Substitutions in a nanobody against a gammaproteobacterial DNA-binding domain-containing protein

The starting design is a nanobody (VHH) of 119 residues: QVQLQESGGGLVQAGGSLRLSCAASGISIPGNFAAWYRQTPGKQRERIAIILPDGDTDYVDSVKGRFTISRDDAKNTMYLQMNSLIPEDTAVYYCNLVLLTTTRILRFWGRGTQVTVSS

Its target is a DNA-binding domain-containing protein from Gammaproteobacteria: MTKTELLESIRNGENSFVEFKRDDIDNQKLARELVAFSNLEGGRVLLGVEDDRSVSGITRPDLEEWVMTTCRDKIRPPIIPTYEIIRDVEPGKDVAIISVEPGWTVHQVRHHNHPYYYIRVGTRIRDADRKEPRRLFQRRGSGMNEAIWSPRGASIR

The two are predicted to dock like this:
């Protein structure tokens, strides 16, 4: 991604494919965003961009290693994101771009030995980690016998 | 075997309306993620409308208020009602289904239908 493309993306704001985060985000929150992207349409996190579209930059040392470790340790199956840094988006302020493609398998975030499932629609993440009863059902007559996921879907615990 | 077939595209004057249809076979539209995408030459495919398994909908800002996604469960068909069309809506429109199982993501695409909006 060029600096010009990045600036245009920031001007356009968040959408289903682009999330803005400060670089002080914790690893569980980052994992949630990346899983949500992978489980539906893919997308990218711009680290160092505020929700109001201002560029706050990145200051975290070893950011790439931290991102890759997060994806390896917090996500099952692991995601391998694309990492890129754009220097001096504003003077002295860099932005990291963390991209994931649409996945083939459903990824989960692991926290305290509980799996959490996320998808992203619009700028919002929806989850299946609910305690309400839900129904899984197989599709008959369509030629497929697979469970149907829903935003308020069954516990997998 | 899963097949998605779009129809209802064509040439229309600005300000006009079209209704696109996506007929599915081998997979049910209800209970899955169903969406419309569009693509202009030289640009990436853009999702413009989605209907979730629970019936919630979402739209990109450029079509919100003008386009409506819906489905007819009895006909296993998804629709896109397109009103107040502008030349910028000229594109190939694709229907898309995504089936999430507990372990896999299955993605299905139609072949596309051309919409051309003349000024």
């Amino acid at each position: 991604m060029t600096k010009t493309e990045l600036l245009e993306s920031i001007r356009n704001g968040e959408n289903s494919f682009v999330e803005f985060k400060r670089d002080d985000i914790d690893n569980q929150k980052l994992a949630r965003e990346l899983v949500a992207f992978s489980n539906l349409e893919g997308g990218r996190v711009l680290l160092g961009v505020e929700d109001d579209r201002s560029v706050s930059g990145i200051t975290r040392p070893d950011l790439e290693e931290w991102v890759m470790t997060t994806c390896r340790d917090k996500i099952r199956p692991p995601i391998i994101p694309t990492y890129e840094i754009i220097r001096d988006v504003e003077p002295g302020k860099d932005v990291a771009i963390i991209s994931v493609e649409p996945g083939w398998t459903v990824h989960q975030v692991r926290h305290h030995n509980h799996p959490y499932y996320y998808i992203r629609v619009g700028t919002r993440i929806r989850d299946a980690d609910r305690k309400e009863p839900r129904r899984l059902f197989q599709r008959r007559g369509s030629g497929m016998n697979e469970a149907i996921w829903s935003p308020r879907g069954a516990s997998i615990r | 075997q899963v097949q998605l077939q779009e129809s209802g595209g064509g040439l229309v004057q600005a300000g006009g309306s079209l209704r696109l249809s996506c007929a599915a076979s081998g997979i049910s539209i209800p209970g899955n993620f169903a969406a419309w995408y569009r693509q202009t030459p030289g640009k990436q495919r853009e999702r413009i409308a989605i209907i979730l398994p629970d019936g919630d909908t979402d739209y990109v800002d450029s079509v919100k208020g003008r386009f409506t996604i819906s489905r007819d469960d009895a006909k296993n068909t998804m629709y896109l009602q397109m009103n107040s069309l502008i030349p910028e809506d000229t594109a190939v429109y694709y229907c898309n289904l995504v089936l999430l199982t507990t372990t896999r993501i299955l993605r299905f695409w139609g072949r596309g239908t051309q919409v051309t909006v003349s000024s």

The structures and binding effects described here may be plausible, but all are computed, not measured. Residues are numbered sequentially along each chain, not by an antibody scheme.

The binder uses all three CDR loops. Its F33 and V98 rest against target L40, while its CDR2 meets target V121 and R126. In CDR3, I105 and R107 hold the target around N39 and W104. Framework residues Y37 and R47 make polar contacts with target E41.

Trial 1. What does T103→G do in the binder's CDR3? Result: It is expected to hurt. T103 forms a backbone hydrogen bond with target V106, whereas the glycine variant has no reliable placement on the target. Glycine could make the same bond, so the cost may lie in a looser loop.

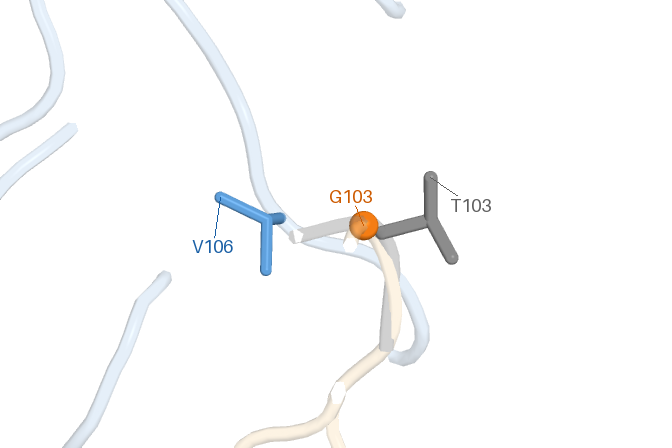
T103→G near target V106, with the old side chain gray, the new one orange and target residues blue. Throughout, dashed lines are the polar contacts of just the one model drawn; a bond that most other predictions lack is treated as absent in the text.

Trial 2. How does T101→F, also in CDR3, fare? Result: This substitution is expected to hurt. T101 lies against target E146, and with phenylalanine the binding arrangement becomes uncertain. A large nonpolar ring may be a poor neighbour for that acidic residue.

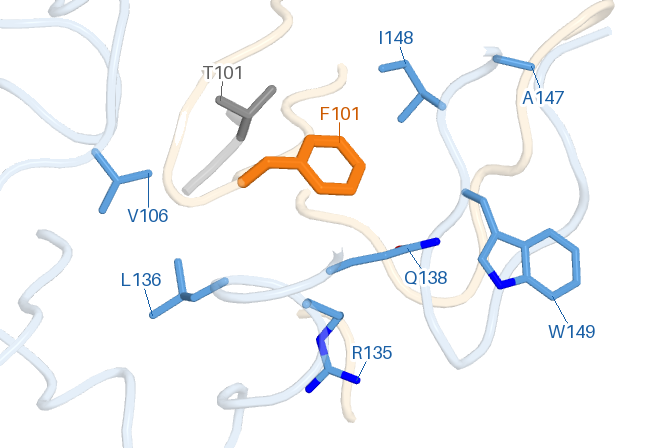
T101→F with target residues including V106, L136 and W149.

Trial 3. What follows from S28→P in CDR1? Result: Proline is expected to hurt. S28 has no lasting target contact, yet the variant cannot be placed with confidence. The contacts do not explain this, though proline may restrict the loop unfavorably.

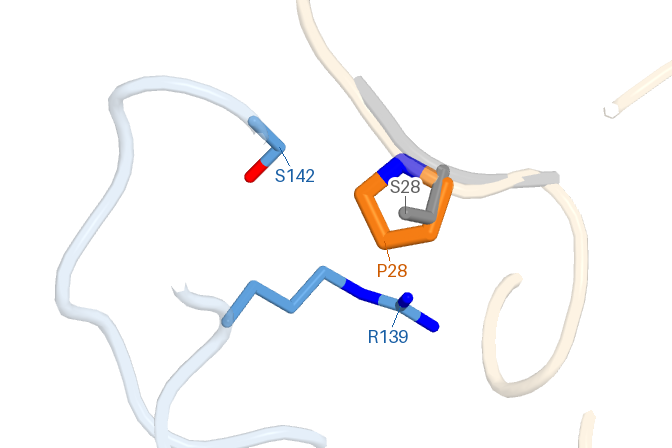
S28→P laid onto the earlier design's pose, with target R139 and S142.

Trial 4. What if D56→N removes a charge from CDR2? Result: The change is expected to hurt. D56 forms a salt bridge with target R126, and no dependable pose emerges with asparagine. Since the two side chains are similar in size, the missing charge is the likely cause.

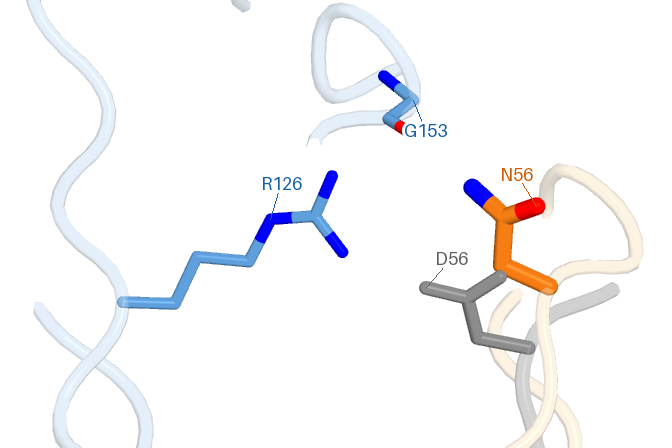
D56→N with target R126 and G153.

Trial 5. How does CDR3 respond to I105→H? Result: Histidine is expected to hurt. I105 nestles against target N39 and the stretch from G103 to V106, pairing its backbone with target W104. The variant's position is uncertain, which suggests that a polar ring fits this site poorly.

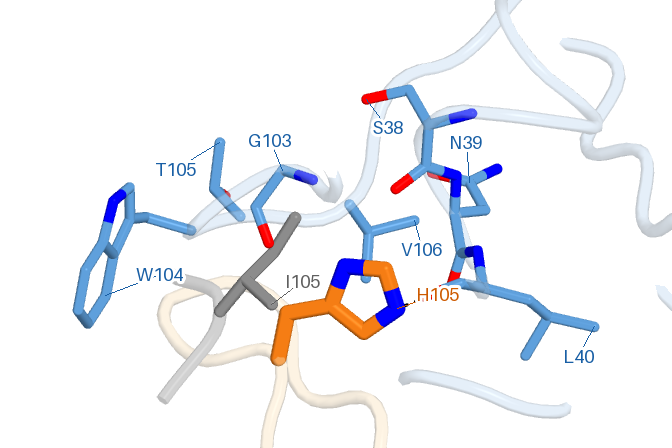
I105→H among target N39, W104, T105 and V106.

Trial 6. Does I50→V in CDR2 matter? Result: It is expected to hurt. I50 only grazes target L40 and V121, but removing one methyl group leaves the pose in doubt. Such faint contacts explain little; isoleucine may instead support neighbouring binder residues.

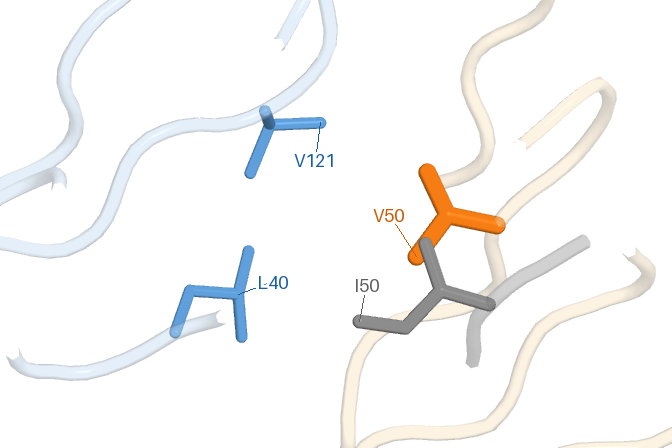
I50→V beside target L40 and V121.

Trial 7. What comes of P30→S in CDR1? Result: Serine is expected to help, and this variant becomes the running best. Neither residue keeps steady contact with the target. Elsewhere, binder D54 gains a salt bridge with target R126, while binder Y37 loses its hydrogen bond to target E41. The benefit seems indirect, perhaps arising from a less constrained loop.

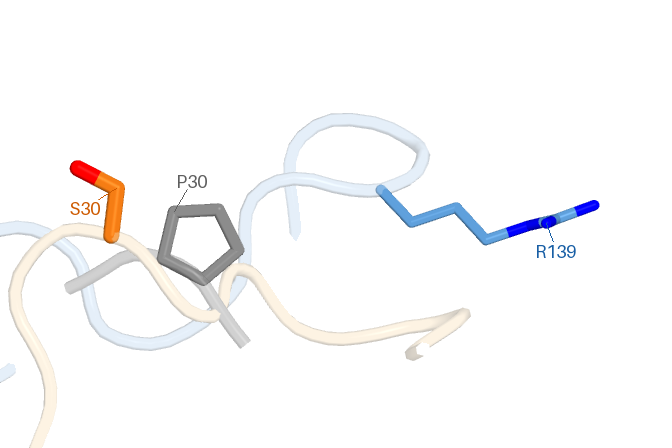
P30→S with target R139.

Trial 8. What does I105→R do in CDR3? Result: It is expected to hurt badly. Isoleucine's close fit around target W104 gives way to a complex with no trustworthy arrangement. Together with histidine, this suggests that the site prefers a compact hydrophobic side chain to a polar or charged one.

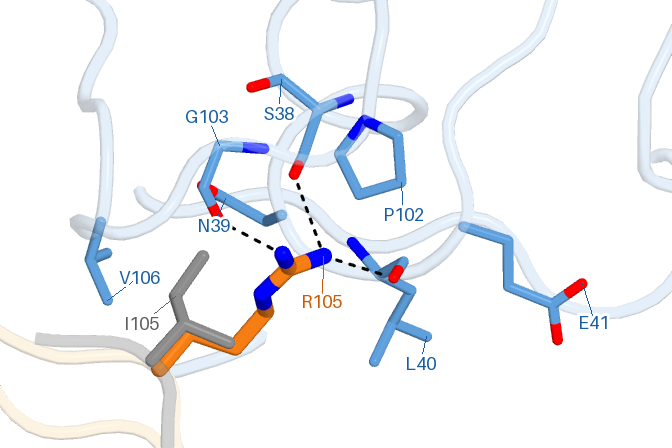
I105→R among target N39, L40, G103 and V106.

Trial 9. How does F33→I in CDR1 fare? Result: The substitution is expected to help and joins S30 in the running best. Phenylalanine presses against target L40 and I119, which isoleucine only brushes. As the pose shifts, binder L99 meets target K131, and binder L100 trades target W149 for R130 and a backbone hydrogen bond with K131. Binder R107 loses contact with target P102. The smaller side chain may let CDR3 settle more favorably.

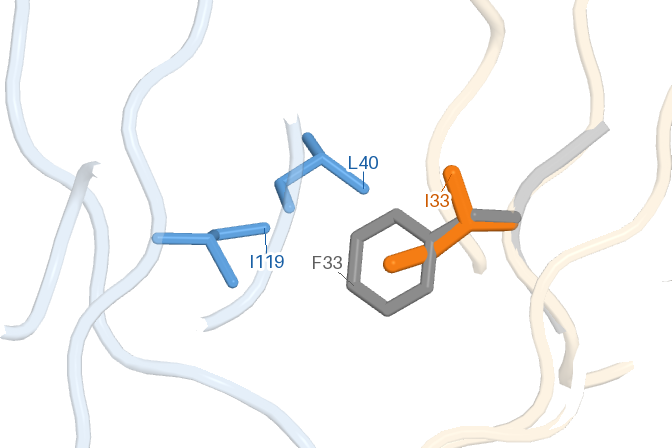
F33→I by target L40 and I119, with the old binder laid onto the new pose.

Trial 10. What if L106→G removes a CDR3 side chain? Result: This is expected to hurt. L106 has no consistent target partner, and glycine just skims target W149. Binder W109 gains contact with target G153, but binder R47 loses its hydrogen bond to target S16, and binder L99 and L100 lose their packing against target K131 and R130. Leucine may therefore help shape the loop.

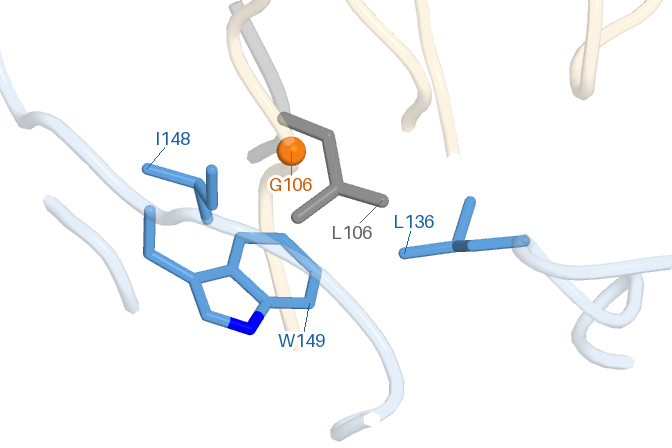
L106→G with target L136, I148 and W149.

Trial 11. What if N32→G removes a CDR1 side chain? Result: Glycine is expected to help and is carried into the running best. Asparagine's faint contact with target K131 disappears, and the binder shifts. Its I27 now meets target F137 and its I33 settles against target L40 and I119, although its L99 leaves target K131. Glycine may allow a backbone shape that brings CDR1's hydrophobic residues closer to the target.

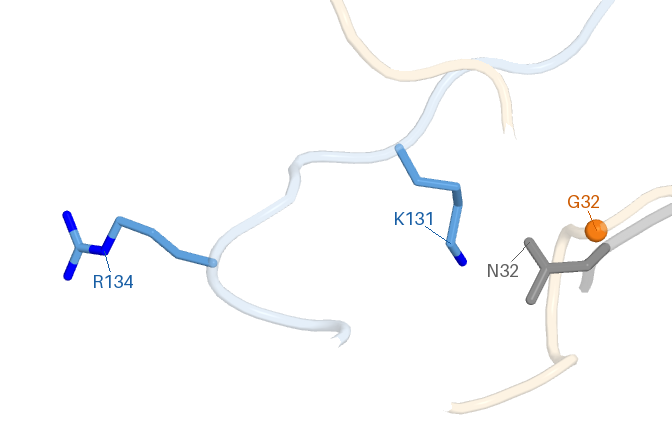
N32→G near target K131 and R134.

Trial 12. Does V98→L in CDR3 make a difference? Result: The longer side chain is expected to hurt. Both residues lie against target L40, so the contacts offer no explanation. Valine's compact shape may simply fit better.

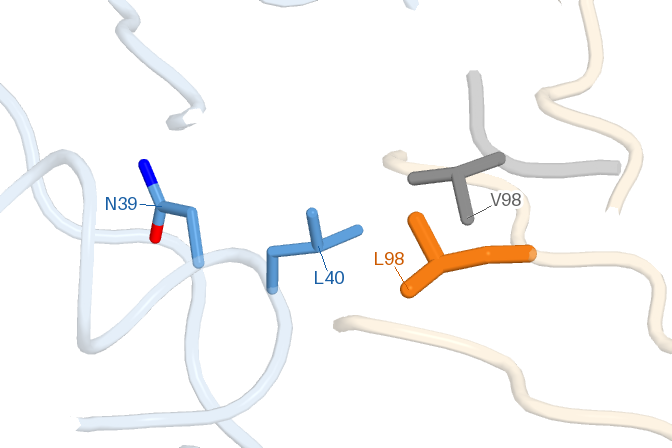
V98→L beside target N39 and L40.

Trial 13. What follows from T103→D in CDR3? Result: Aspartate is expected to help, and the running best takes it on. The backbone hydrogen bond with target V106 gives way to packing against target P133. Binder T102 also loses a hydrogen bond to target R130, and binder I105 loses contact with target G103. These changes do not readily explain the gain. Given the glycine outcome, having a side chain here may help organize the loop.

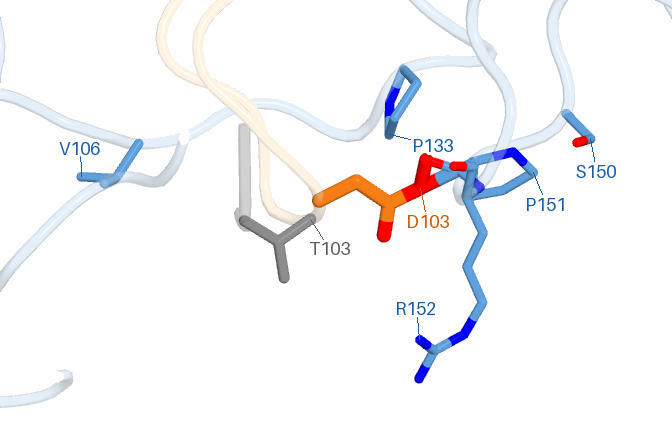
T103→D with target residues including V106, P133 and R152.

Trial 14. How does CDR3 respond to L100→R? Result: Arginine is expected to hurt greatly. It still touches target V106 and makes a salt bridge with target E132, but leucine's backbone hydrogen bond with target K131 is gone. In the shifted pose, binder D103 and R107 gain contacts with target V106 and L40, while binder I27, T57 and T101 lose theirs with target F137, R124 and P133, respectively. The new salt bridge apparently cannot repay such widespread disruption.

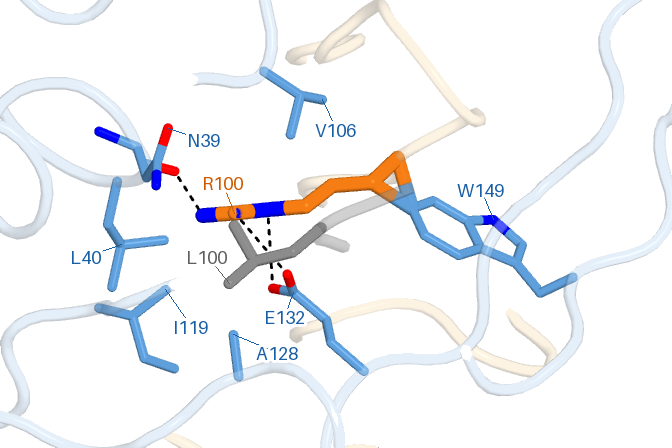
L100→R among target residues including L40, V106 and E132.

Trial 15. What comes of G26→W in CDR1? Result: It is expected to make little difference, so the running best keeps glycine. G26 lightly brushes target F137 and Q138, whereas tryptophan lies against target R140. Binder R104 gains contact with target W149, and binder R47 exchanges its packing and salt bridge with target E41 for a hydrogen bond to the backbone of target R120. The gains and losses may cancel.

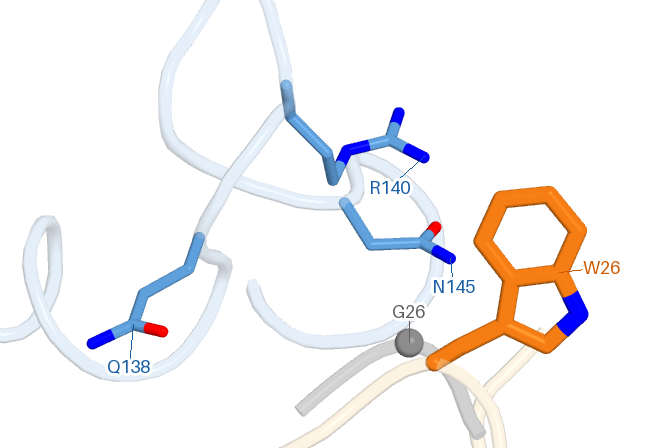
G26→W with target Q138, R140 and N145.

The overall best design carries P30→S, N32→G, F33→I and T103→D. Together they are expected to help greatly relative to the start, and the interface is predicted with confidence.

Final sequence: QVQLQESGGGLVQAGGSLRLSCAASGISISGGIAAWYRQTPGKQRERIAIILPDGDTDYVDSVKGRFTISRDDAKNTMYLQMNSLIPEDTAVYYCNLVLLTTDRILRFWGRGTQVTVSS

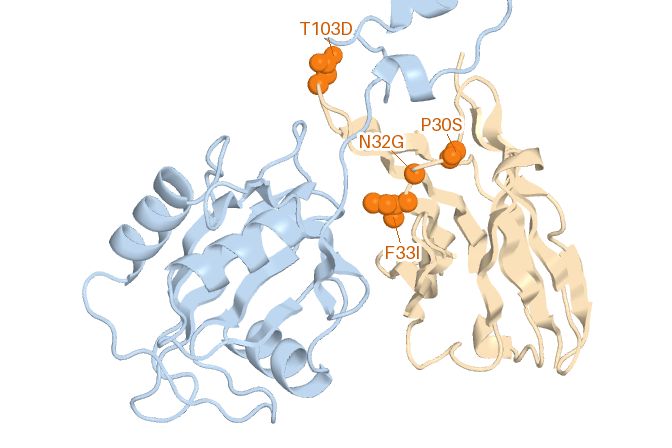
The whole final complex, with the target pale blue, the binder pale orange and side chains that differ from the start as orange spheres.

What does this target want from a binder? The predictions favor aliphatic side chains on its hydrophobic surfaces: binder I33 and V98 on target L40, binder L52 on target I119 and V121, binder L100 and I105 on target V106, and binder I27, L99 and L106 around target L136 and F137. Backbone hydrogen bonds secure the loops, linking binder S28 to target L136, binder L100 and T102 to target K131, and binder I105 to target W104.

Around this packing, the predictions favor complementary charges. The binder's acidic D54 and D56 face target R126, with D56 also reaching target R124. Binder R47 pairs with target E41, and binder R107 donates hydrogen bonds to the target backbone.

Within the binder, serine at 30, glycine at 32 and aspartate at 103 are preferred, probably in part for loop shape. The predictions argue against histidine or arginine at 105, arginine at 100, neutralizing 56, enlarging 98 or 101, trimming 50, proline at 28, and glycine at 103 or 106.